The binder covers a surface made mostly of β-strands on its target, a bacterial SnoaL-like domain-containing protein. Aromatic and aliphatic side chains make up much of this surface, alongside several lysines and arginines. The binder is a 70-residue minibinder that meets it with an N-terminal loop and two helices.

Target sequence: MNTDFAKEWLEAWNSHDLDKIMEHYSENIDFVSPIIQQMGINAEGKISNKSDLKDYFSKALQKYPDLHFELYHELKGANSTVLFYRSVNNSFSAEYMELNNEGKVSKVRAHYKFEK

Starting binder sequence: SNSFKKLEDLTDEELKEIVYELGDELVEFFIEDRKELAGPEEVRREAEYEAYGIADEILEAARERIAAAQ

Predicted complex (target, then binder):
Amino acid sequence: MNTDFAKEWLEAWNSHDLDKIMEHYSENIDFVSPIIQQMGINAEGKISNKSDLKDYFSKALQKYPDLHFELYHELKGANSTVLFYRSVNNSFSAEYMELNNEGKVSKVRAHYKFEK
Amino acid sequence: SNSFKKLEDLTDEELKEIVYELGDELVEFFIEDRKELAGPEEVRREAEYEAYGIADEILEAARERIAAAQ
């Protein structure tokens, strides 16, 4: 399978198709993002299962109906990647992701710089 | 303002600020990921080396995209 994970991930998000987005994620997920804190979902900014992640992504899509990510660069590791892209709230993101042996995201550390 | 800057509209100084601030955040992540290393200074040095290596590559790739857009 010749999979361009980054392209498919961005296309899923930019289509606002929650089910397609969730297909990229493992059942057990170690997901950390400051956006989780900013949206008041929990103080730690952490989500540890796919069901809670789906609820979070649903809320994010509702809060940001104009969401459109633009990928600038991807650094691929052996089982990981860093995506540098334009994200919500006029931010730049460097998002670290680990992929399991099925090609699904199992760990996320999202980092943002907001324009000011 | 409600409008956002495109990558190609950033000055080189603005781009460096964004990328290296993201690198600083990656340092914190890599420190946490390596808590089991022998000493805190070694953990920080290795995390900084890795995070800023990523930041440097992002910076150069972004500069190339900006140059190509002009």
């Amino acid at each position: 399978m010749n999979t361009d994970f980054a392209k498919e991930w961005l296309e899923a998000w930019n289509s606002h198709d929650l089910d397609k987005i969730m297909e990229h994620y493992s059942e057990n997920i170690d997901f950390v993002s400051p956006i989780i804190q900013q949206m008041g979902i929990n103080a730690e900014g952490k989500i540890s299962n796919k069901s809670d992640l789906k609820d979070y992504f649903s809320k994010a899509l509702q809060k940001y109906p104009d969401l459109h990510f633009e990928l600038y660069h991807e650094l691929k590791g052996a089982n990981s990647t860093v995506l540098f892209y334009r994200s919500v709230n006029n931010s730049f993101s460097a998002e670290y992701m680990e992929l399991n042996n099925e090609g699904k995201v199992s760990k996320v550390r999202a980092h943002y710089k907001f324009e000011k | 303002s409600n409008s956002f800057k495109k990558l190609e509209d950033l000055t080189d100084e603005e781009l460096k600020e964004i990328v290296y601030e993201l690198g600083d955040e990656l340092v914190e992540f890599f420190i946490e990921d390596r808590k089991e290393l022998a000493g805190p200074e070694e953990v920080r040095r290795e995390a900084e080396y890795e995070a800023y290596g990523i930041a440097d590559e992002i910076l150069e790739a972004a500069r190339e995209r900006i140059a190509a857009a002009q």

At the start, the binder's loop lies against target Y72, R86, N90 and F92. Helix 1 runs across target K113, H111, R109 and K107, while helix 2 covers target Y72, H73, L75, V82 and F84.

All structures and binding outcomes here are computed predictions, and none comes from an experiment. Each variant makes one or more substitutions in the running best binder and is compared with it.

## Variant 1: F29Y

Binder F29, in helix 1, rests against target Y96, K107 and R109. Would F29Y be preferred over the running best for engaging the target?

Result: No, neither is predicted to bind better, so F29 stays. The tyrosine keeps target R109 but trades Y96 and K107 for V32. Elsewhere, binder L7 gains target F84 and binder L22 loses target K113. These exchanges may roughly cancel.

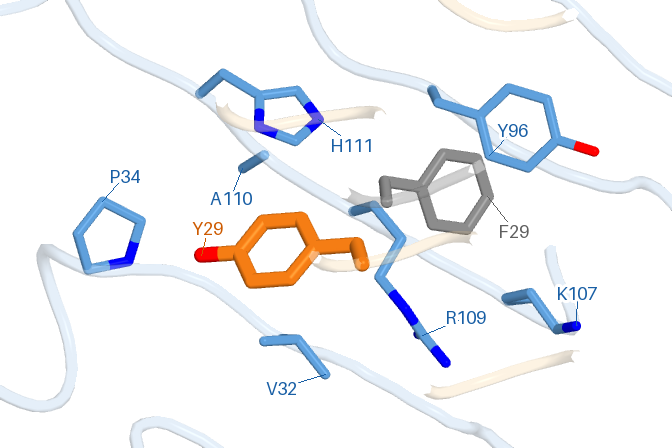
F29Y near target V32, Y96, K107 and R109, with the old side chain gray, the new one orange and target residues blue. In every panel, a dashed line is a polar contact in that particular model; only those that persist from model to model count as bonds in the text.

## Variant 2: N2A

Binder N2, in the loop, has no stable contact with the target. What is the verdict on N2A: tighter, looser or the same binding?

Result: About the same, by prediction, and N2 stays. Alanine finds no lasting partner either, which probably explains why removing the amide matters so little.

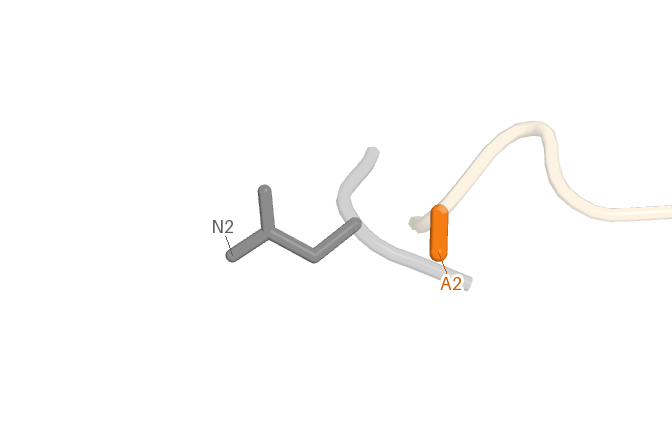
N2A, with the old binder laid onto the new pose and no target residue near enough to draw.

## Variant 3: S3Y+L7D

In the binder's loop, S3 grazes target N90, and L7 sits against target Y72 and F92. Would S3Y+L7D bind any differently from the running best?

Result: Yes, it is predicted to bind more weakly and is set aside. The variant cannot be placed reliably on the target, so its contacts are unknown. A carboxylate is plausibly a poor replacement for leucine beside aromatic rings, but neither substitution can be blamed alone.

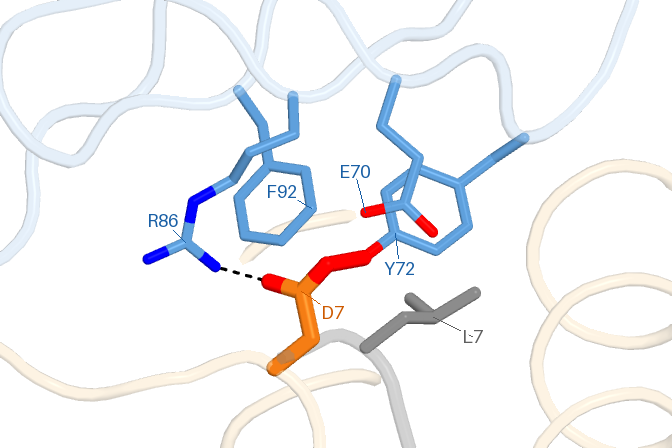
L7D with target E70, Y72, R86 and F92.

## Variant 4: L7R+E21V

Binder L7 touches target Y72 and F92, while E21 in helix 1 lies against target K113 and forms a salt bridge with it. Does binding get worse or better with L7R+E21V?

Result: Worse, the prediction suggests, and the pair is dropped. No dependable bound structure emerges. Arginine brings charge to a hydrophobic contact, and valine cannot form a salt bridge; either or both could be responsible.

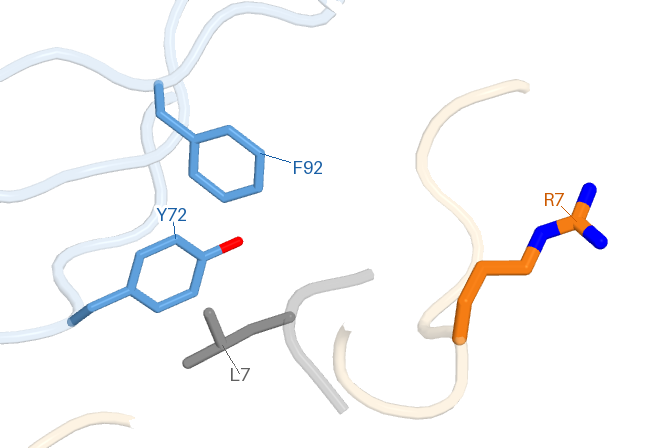
L7R beside target Y72 and F92, with the variant laid onto the earlier design's pose.

## Variant 5: L10P

Binder L10, in the loop leading to helix 1, leans on target F92. What does L10P do to target engagement?

Result: Weaker engagement is predicted, so L10 remains. The variant's placement is too uncertain for contacts to explain this. Proline has less reach than leucine and restricts the backbone, so it may disturb the loop's fit.

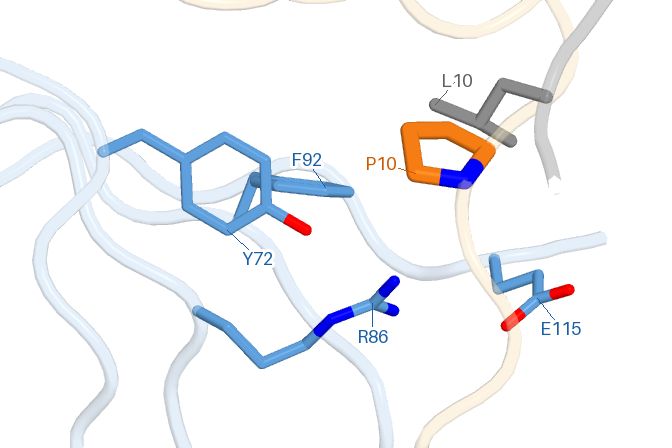
L10P with target Y72, R86, F92 and E115.

## Variant 6: N2I+F4N

Binder N2 has no regular partner, whereas F4, further along the loop, lies against target R86 and N90. Does binding drop with N2I+F4N?

Result: No, predicted binding holds steady, and the running best is unchanged. Binder I2 brushes target R86 and F92, and binder N4 hydrogen-bonds to target N90. Binder S3 gains a backbone hydrogen bond to target R86 and contact with E115. These gains may offset the lost aromatic packing.

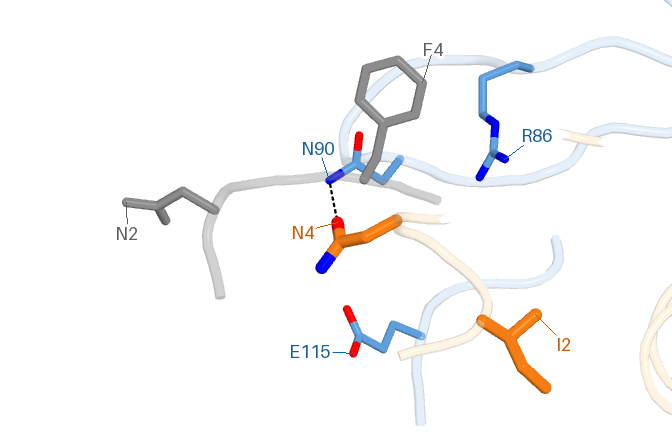
N2I+F4N with target R86, N90 and E115.

## Variant 7: E21D

Binder E21 meets target K113 through both packing and a salt bridge. Would E21D be preferred over the running best?

Result: Yes, it is predicted to bind better and becomes the running best. Aspartate keeps the same interactions with target K113, so the contacts do not explain the gain. Possibly the shorter side chain gives up less freedom of movement when it pairs with the lysine.

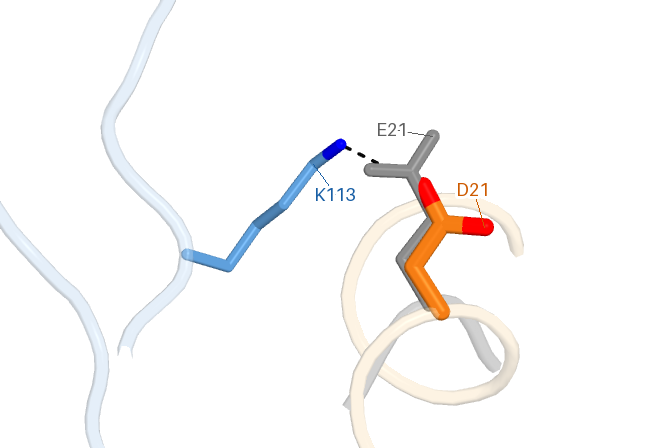
E21D beside target K113.

## Variant 8: S3F

In the running best, binder S3 makes a backbone hydrogen bond to target N90. Is binding tighter, looser or the same with S3F?

Result: Much the same in the prediction, so S3 is retained. The phenylalanine settles on no target residue, and the hydrogen bond disappears, suggesting that this bond contributes little here.

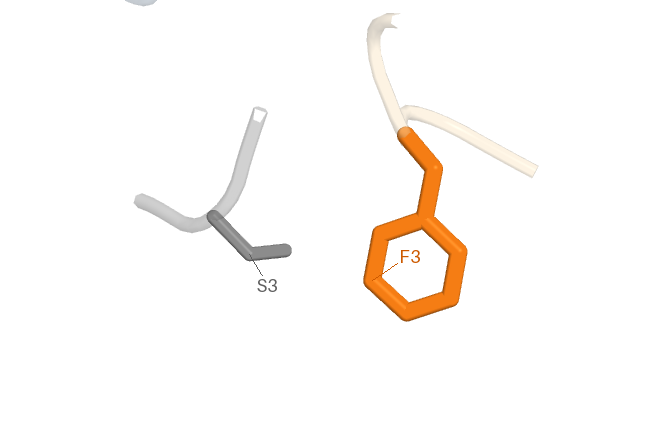
S3F, with the old binder laid onto the new pose and no target residue close enough to show.

## Variant 9: N2I

Binder N2 now makes only glancing contact with target N90. Would N2I alone leave the binder holding the target any differently?

Result: No, computed binding is essentially no different, and the substitution is not kept. Isoleucine makes no persistent contact, so its hydrophobic surface apparently goes unused in this setting.

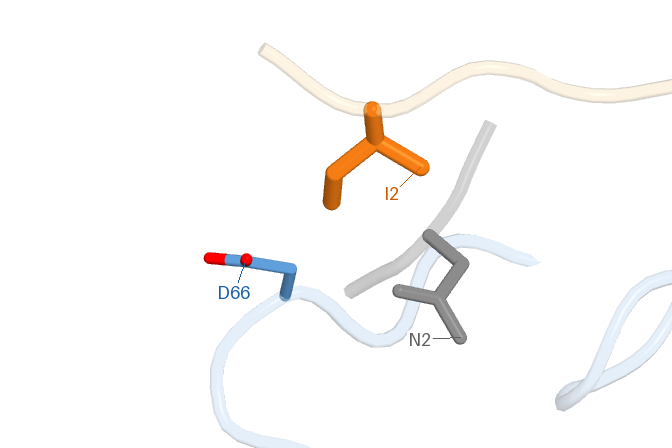
N2I near target D66, with the old binder laid onto the new pose.

## Variant 10: F29Q

In the running best, binder F29 rests only against target R109. What is the consequence of F29Q for target engagement?

Result: Much stronger engagement is predicted, and F29Q joins E21D in the running best. Glutamine fits against target Y96, R109 and H111 and hydrogen-bonds to H111. Since tyrosine made little difference here, polarity alone seems insufficient. A slimmer, flexible amide may suit these partly polar neighbors better than either ring.

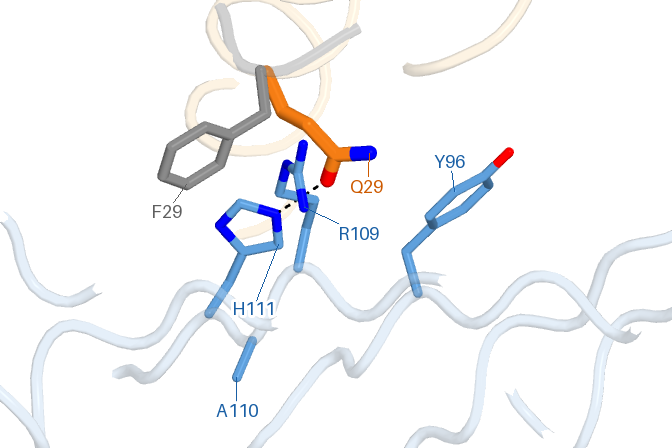
F29Q with target Y96, R109 and H111.

## Variant 11: L7K

Binder L7 still nestles against the rings of target Y72 and F92. Does binding drop with L7K?

Result: Yes, predicted binding drops sharply, and L7 stays. Lysine leaves both rings and only skims target R86. Binder K5 loses its backbone hydrogen bond to target R86, although binder L10 gains contact with target E115. This single substitution suggests that the loop needs a hydrophobic anchor here, consistent with the earlier pairs containing L7D and L7R.

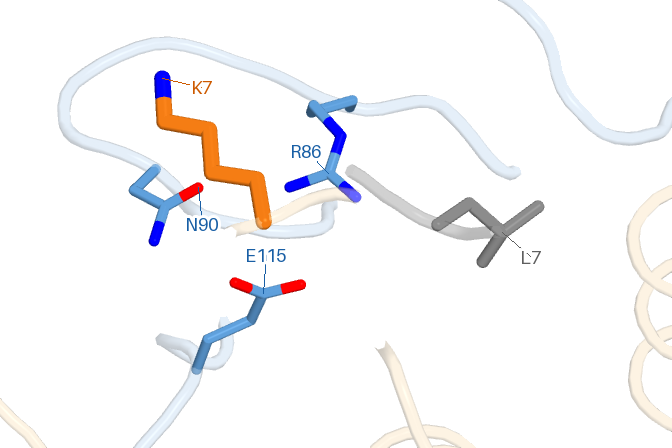
L7K with target R86, N90 and E115, the old binder laid onto the new pose.

## Variant 12: E25Y

Binder E25, in helix 1, lies against target H111. Would E25Y be preferred over the running best?

Result: No, the running best is predicted to bind better and is kept. Tyrosine touches target R109, A110 and H111 and hydrogen-bonds to the A110 backbone, while binder L7 gains target F84. However, binder D21 and L22 lose packing against target K113, and L22 also loses target Y112. The bulky ring may win its own contacts by displacing its neighbors on the helix.

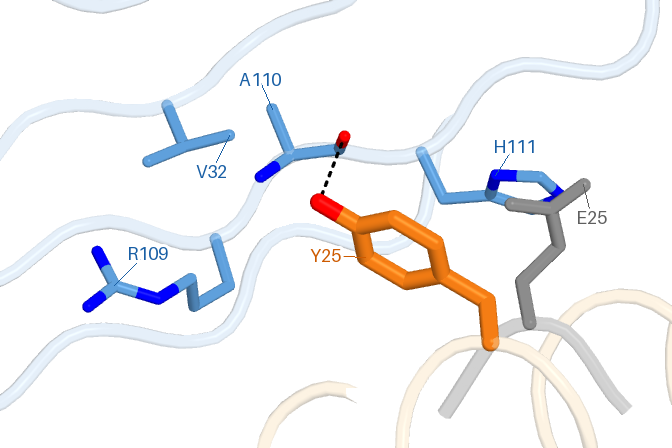
E25Y with target R109, A110 and H111.

## Variant 13: R65F

Binder R65, in helix 2, forms a salt bridge with target E70 and lies along target Y72. Does binding get worse or better with R65F?

Result: Worse, according to the prediction, so R65 remains. Phenylalanine preserves contact with target Y72 but cannot pair with E70. Arginine probably suits this spot because it supplies both packing and charge.

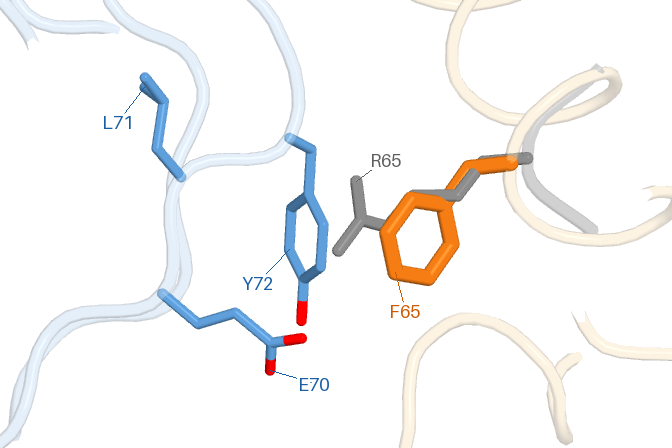
R65F with target E70, L71 and Y72.

## Variant 14: N2I+S3F

Binder N2 lightly touches target N90, and binder S3 makes a backbone hydrogen bond to the same residue. What does N2I+S3F mean for target engagement?

Result: Stronger engagement is predicted, and both substitutions are carried forward. Binder F3 lies against target N90, F92, K113, F114 and E115 and makes a backbone hydrogen bond to R86, while binder I2 just grazes target R86 and F92. Binder E17 gains a salt bridge with target K113, binder L22 gains target F92 and S93, and binder L7 loses target F92.

Each substitution made little difference alone, so together they may reposition the loop and seat the ring. The single variants lacked F29Q, however, so the changed background could also matter.

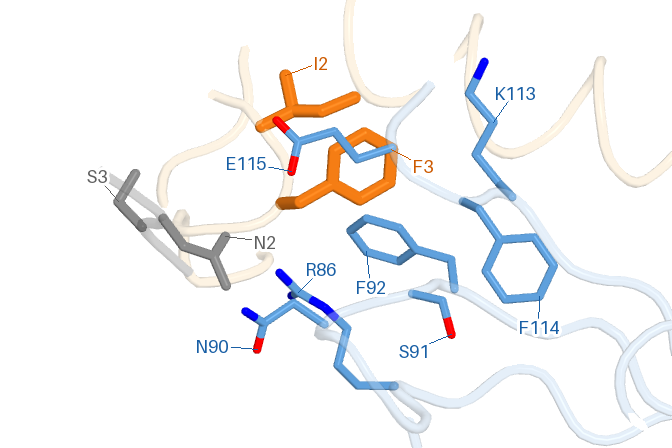
N2I+S3F with target R86, N90, F92, K113, F114 and E115, the old binder laid onto the new pose.

## Variant 15: E25Q

Binder E25 continues to rest on target H111. What is the verdict on E25Q: tighter, looser or the same?

Result: Tighter, by prediction, and E25Q enters the running best. Glutamine keeps target H111 and adds a hydrogen bond to the backbone of target Y112, while binder L22 loses target S93. Unlike a carboxylate, the amide can donate a hydrogen bond, and it probably does so without the crowding that tyrosine seems to cause.

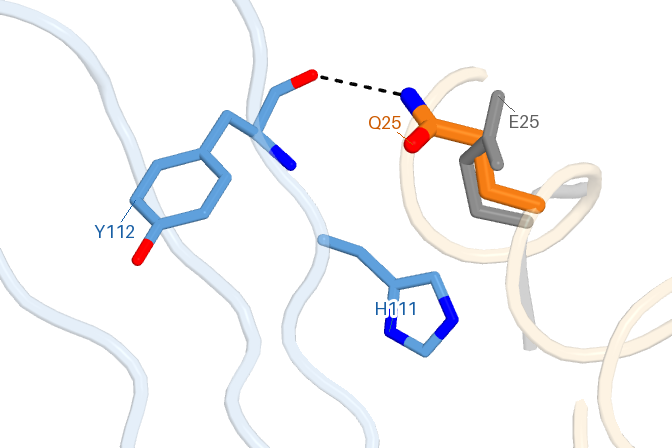
E25Q with target H111 and Y112.

## Variant 16: Q29L+I54F

Binder Q29 now sits against target R109 and H111, and I54 in helix 2 against target L75 and V82. Would Q29L+I54F bind any differently from the running best?

Result: Yes, far more weakly in the prediction, and neither substitution is kept. Both new side chains retain the old partners, and binder I18 gains target F84, so the contacts offer no clear explanation. Leucine may suit its polar neighbors poorly, or phenylalanine may crowd the aliphatic patch, but this pair cannot separate the effects.

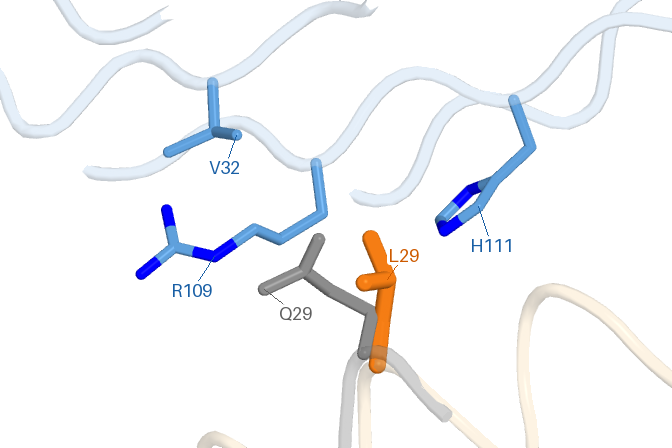
Q29L with target V32, R109 and H111.

## Variant 17: F30L

Binder F30, in helix 1, meets the ring of target Y96. Does binding drop with F30L?

Result: Yes, it is predicted to drop, so F30 stays. Leucine has no sustained contact with the target. The longer, flat aromatic side chain is probably needed to reach target Y96.

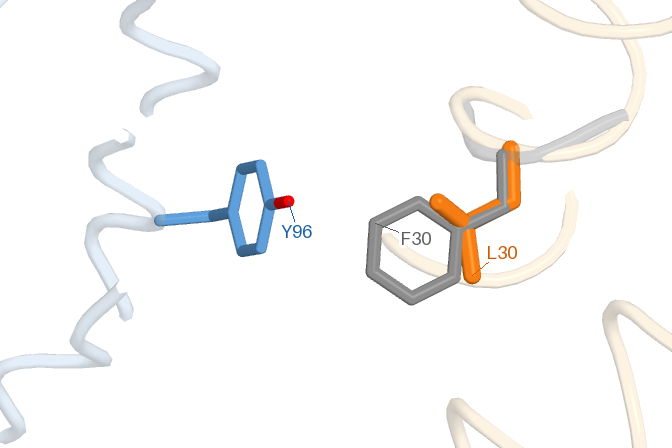
F30L beside target Y96.

## Variant 18: A61S

Binder A61, in helix 2, is tucked against target H73. Would A61S be preferred over the running best?

Result: No, predicted binding favors the running best, which keeps A61. Serine still touches target H73 and adds a hydrogen bond to it. That bond may not repay the cost of stripping water from the hydroxyl, and serine also favors a helix less than alanine does.

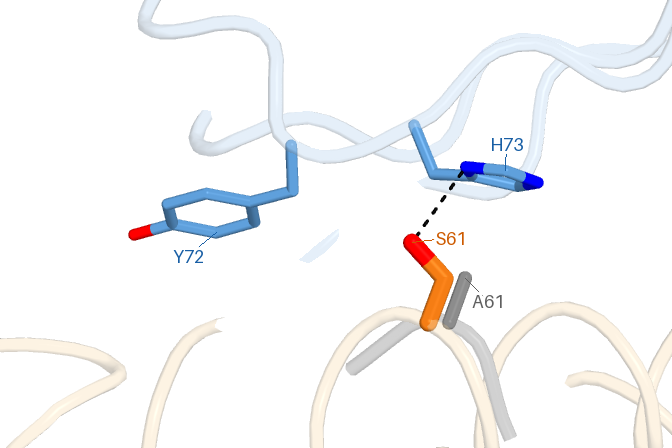
A61S with target Y72 and H73.

## The overall best design

The best design carries N2I+S3F+E21D+E25Q+F29Q. It is predicted to bind far better than the start, and its interface is modelled with confidence.

Final binder sequence: SIFFKKLEDLTDEELKEIVYDLGDQLVEQFIEDRKELAGPEEVRREAEYEAYGIADEILEAARERIAAAQ

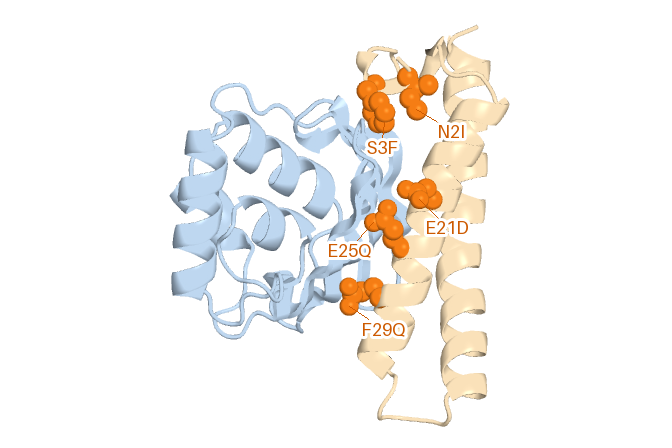
The whole final complex, with the target pale blue, the binder pale orange and side chains that differ from the start as orange spheres.

## What this target wants from a binder

In the binder's loop, the predictions favor hydrophobic anchors: L7 against target Y72 and L10 against target F92. They also favor binder F3, when accompanied by I2, lying among target N90, F92 and F114.

Along helix 1, they favor the short acid D21 beside target K113, glutamines at 25 and 29 around target H111, and aromatic F30 against target Y96. Binder I18, L22 and L26 supply nonpolar packing, and binder E17 and D33 pair with basic target residues, though none of these is varied here.

In helix 2, they favor small, nonpolar A61 against target H73 and positively charged R65 beside target E70 and Y72. Binder I54 and I58 cover target L75, V82 and F84.

The predictions argue against charge at binder position 7, proline at 10, tyrosine at 25, leucine at 30, serine at 61, phenylalanine at 65 and the pair Q29L+I54F. An added hydrogen bond appears to help only when the side chain's size and polarity also suit its surroundings.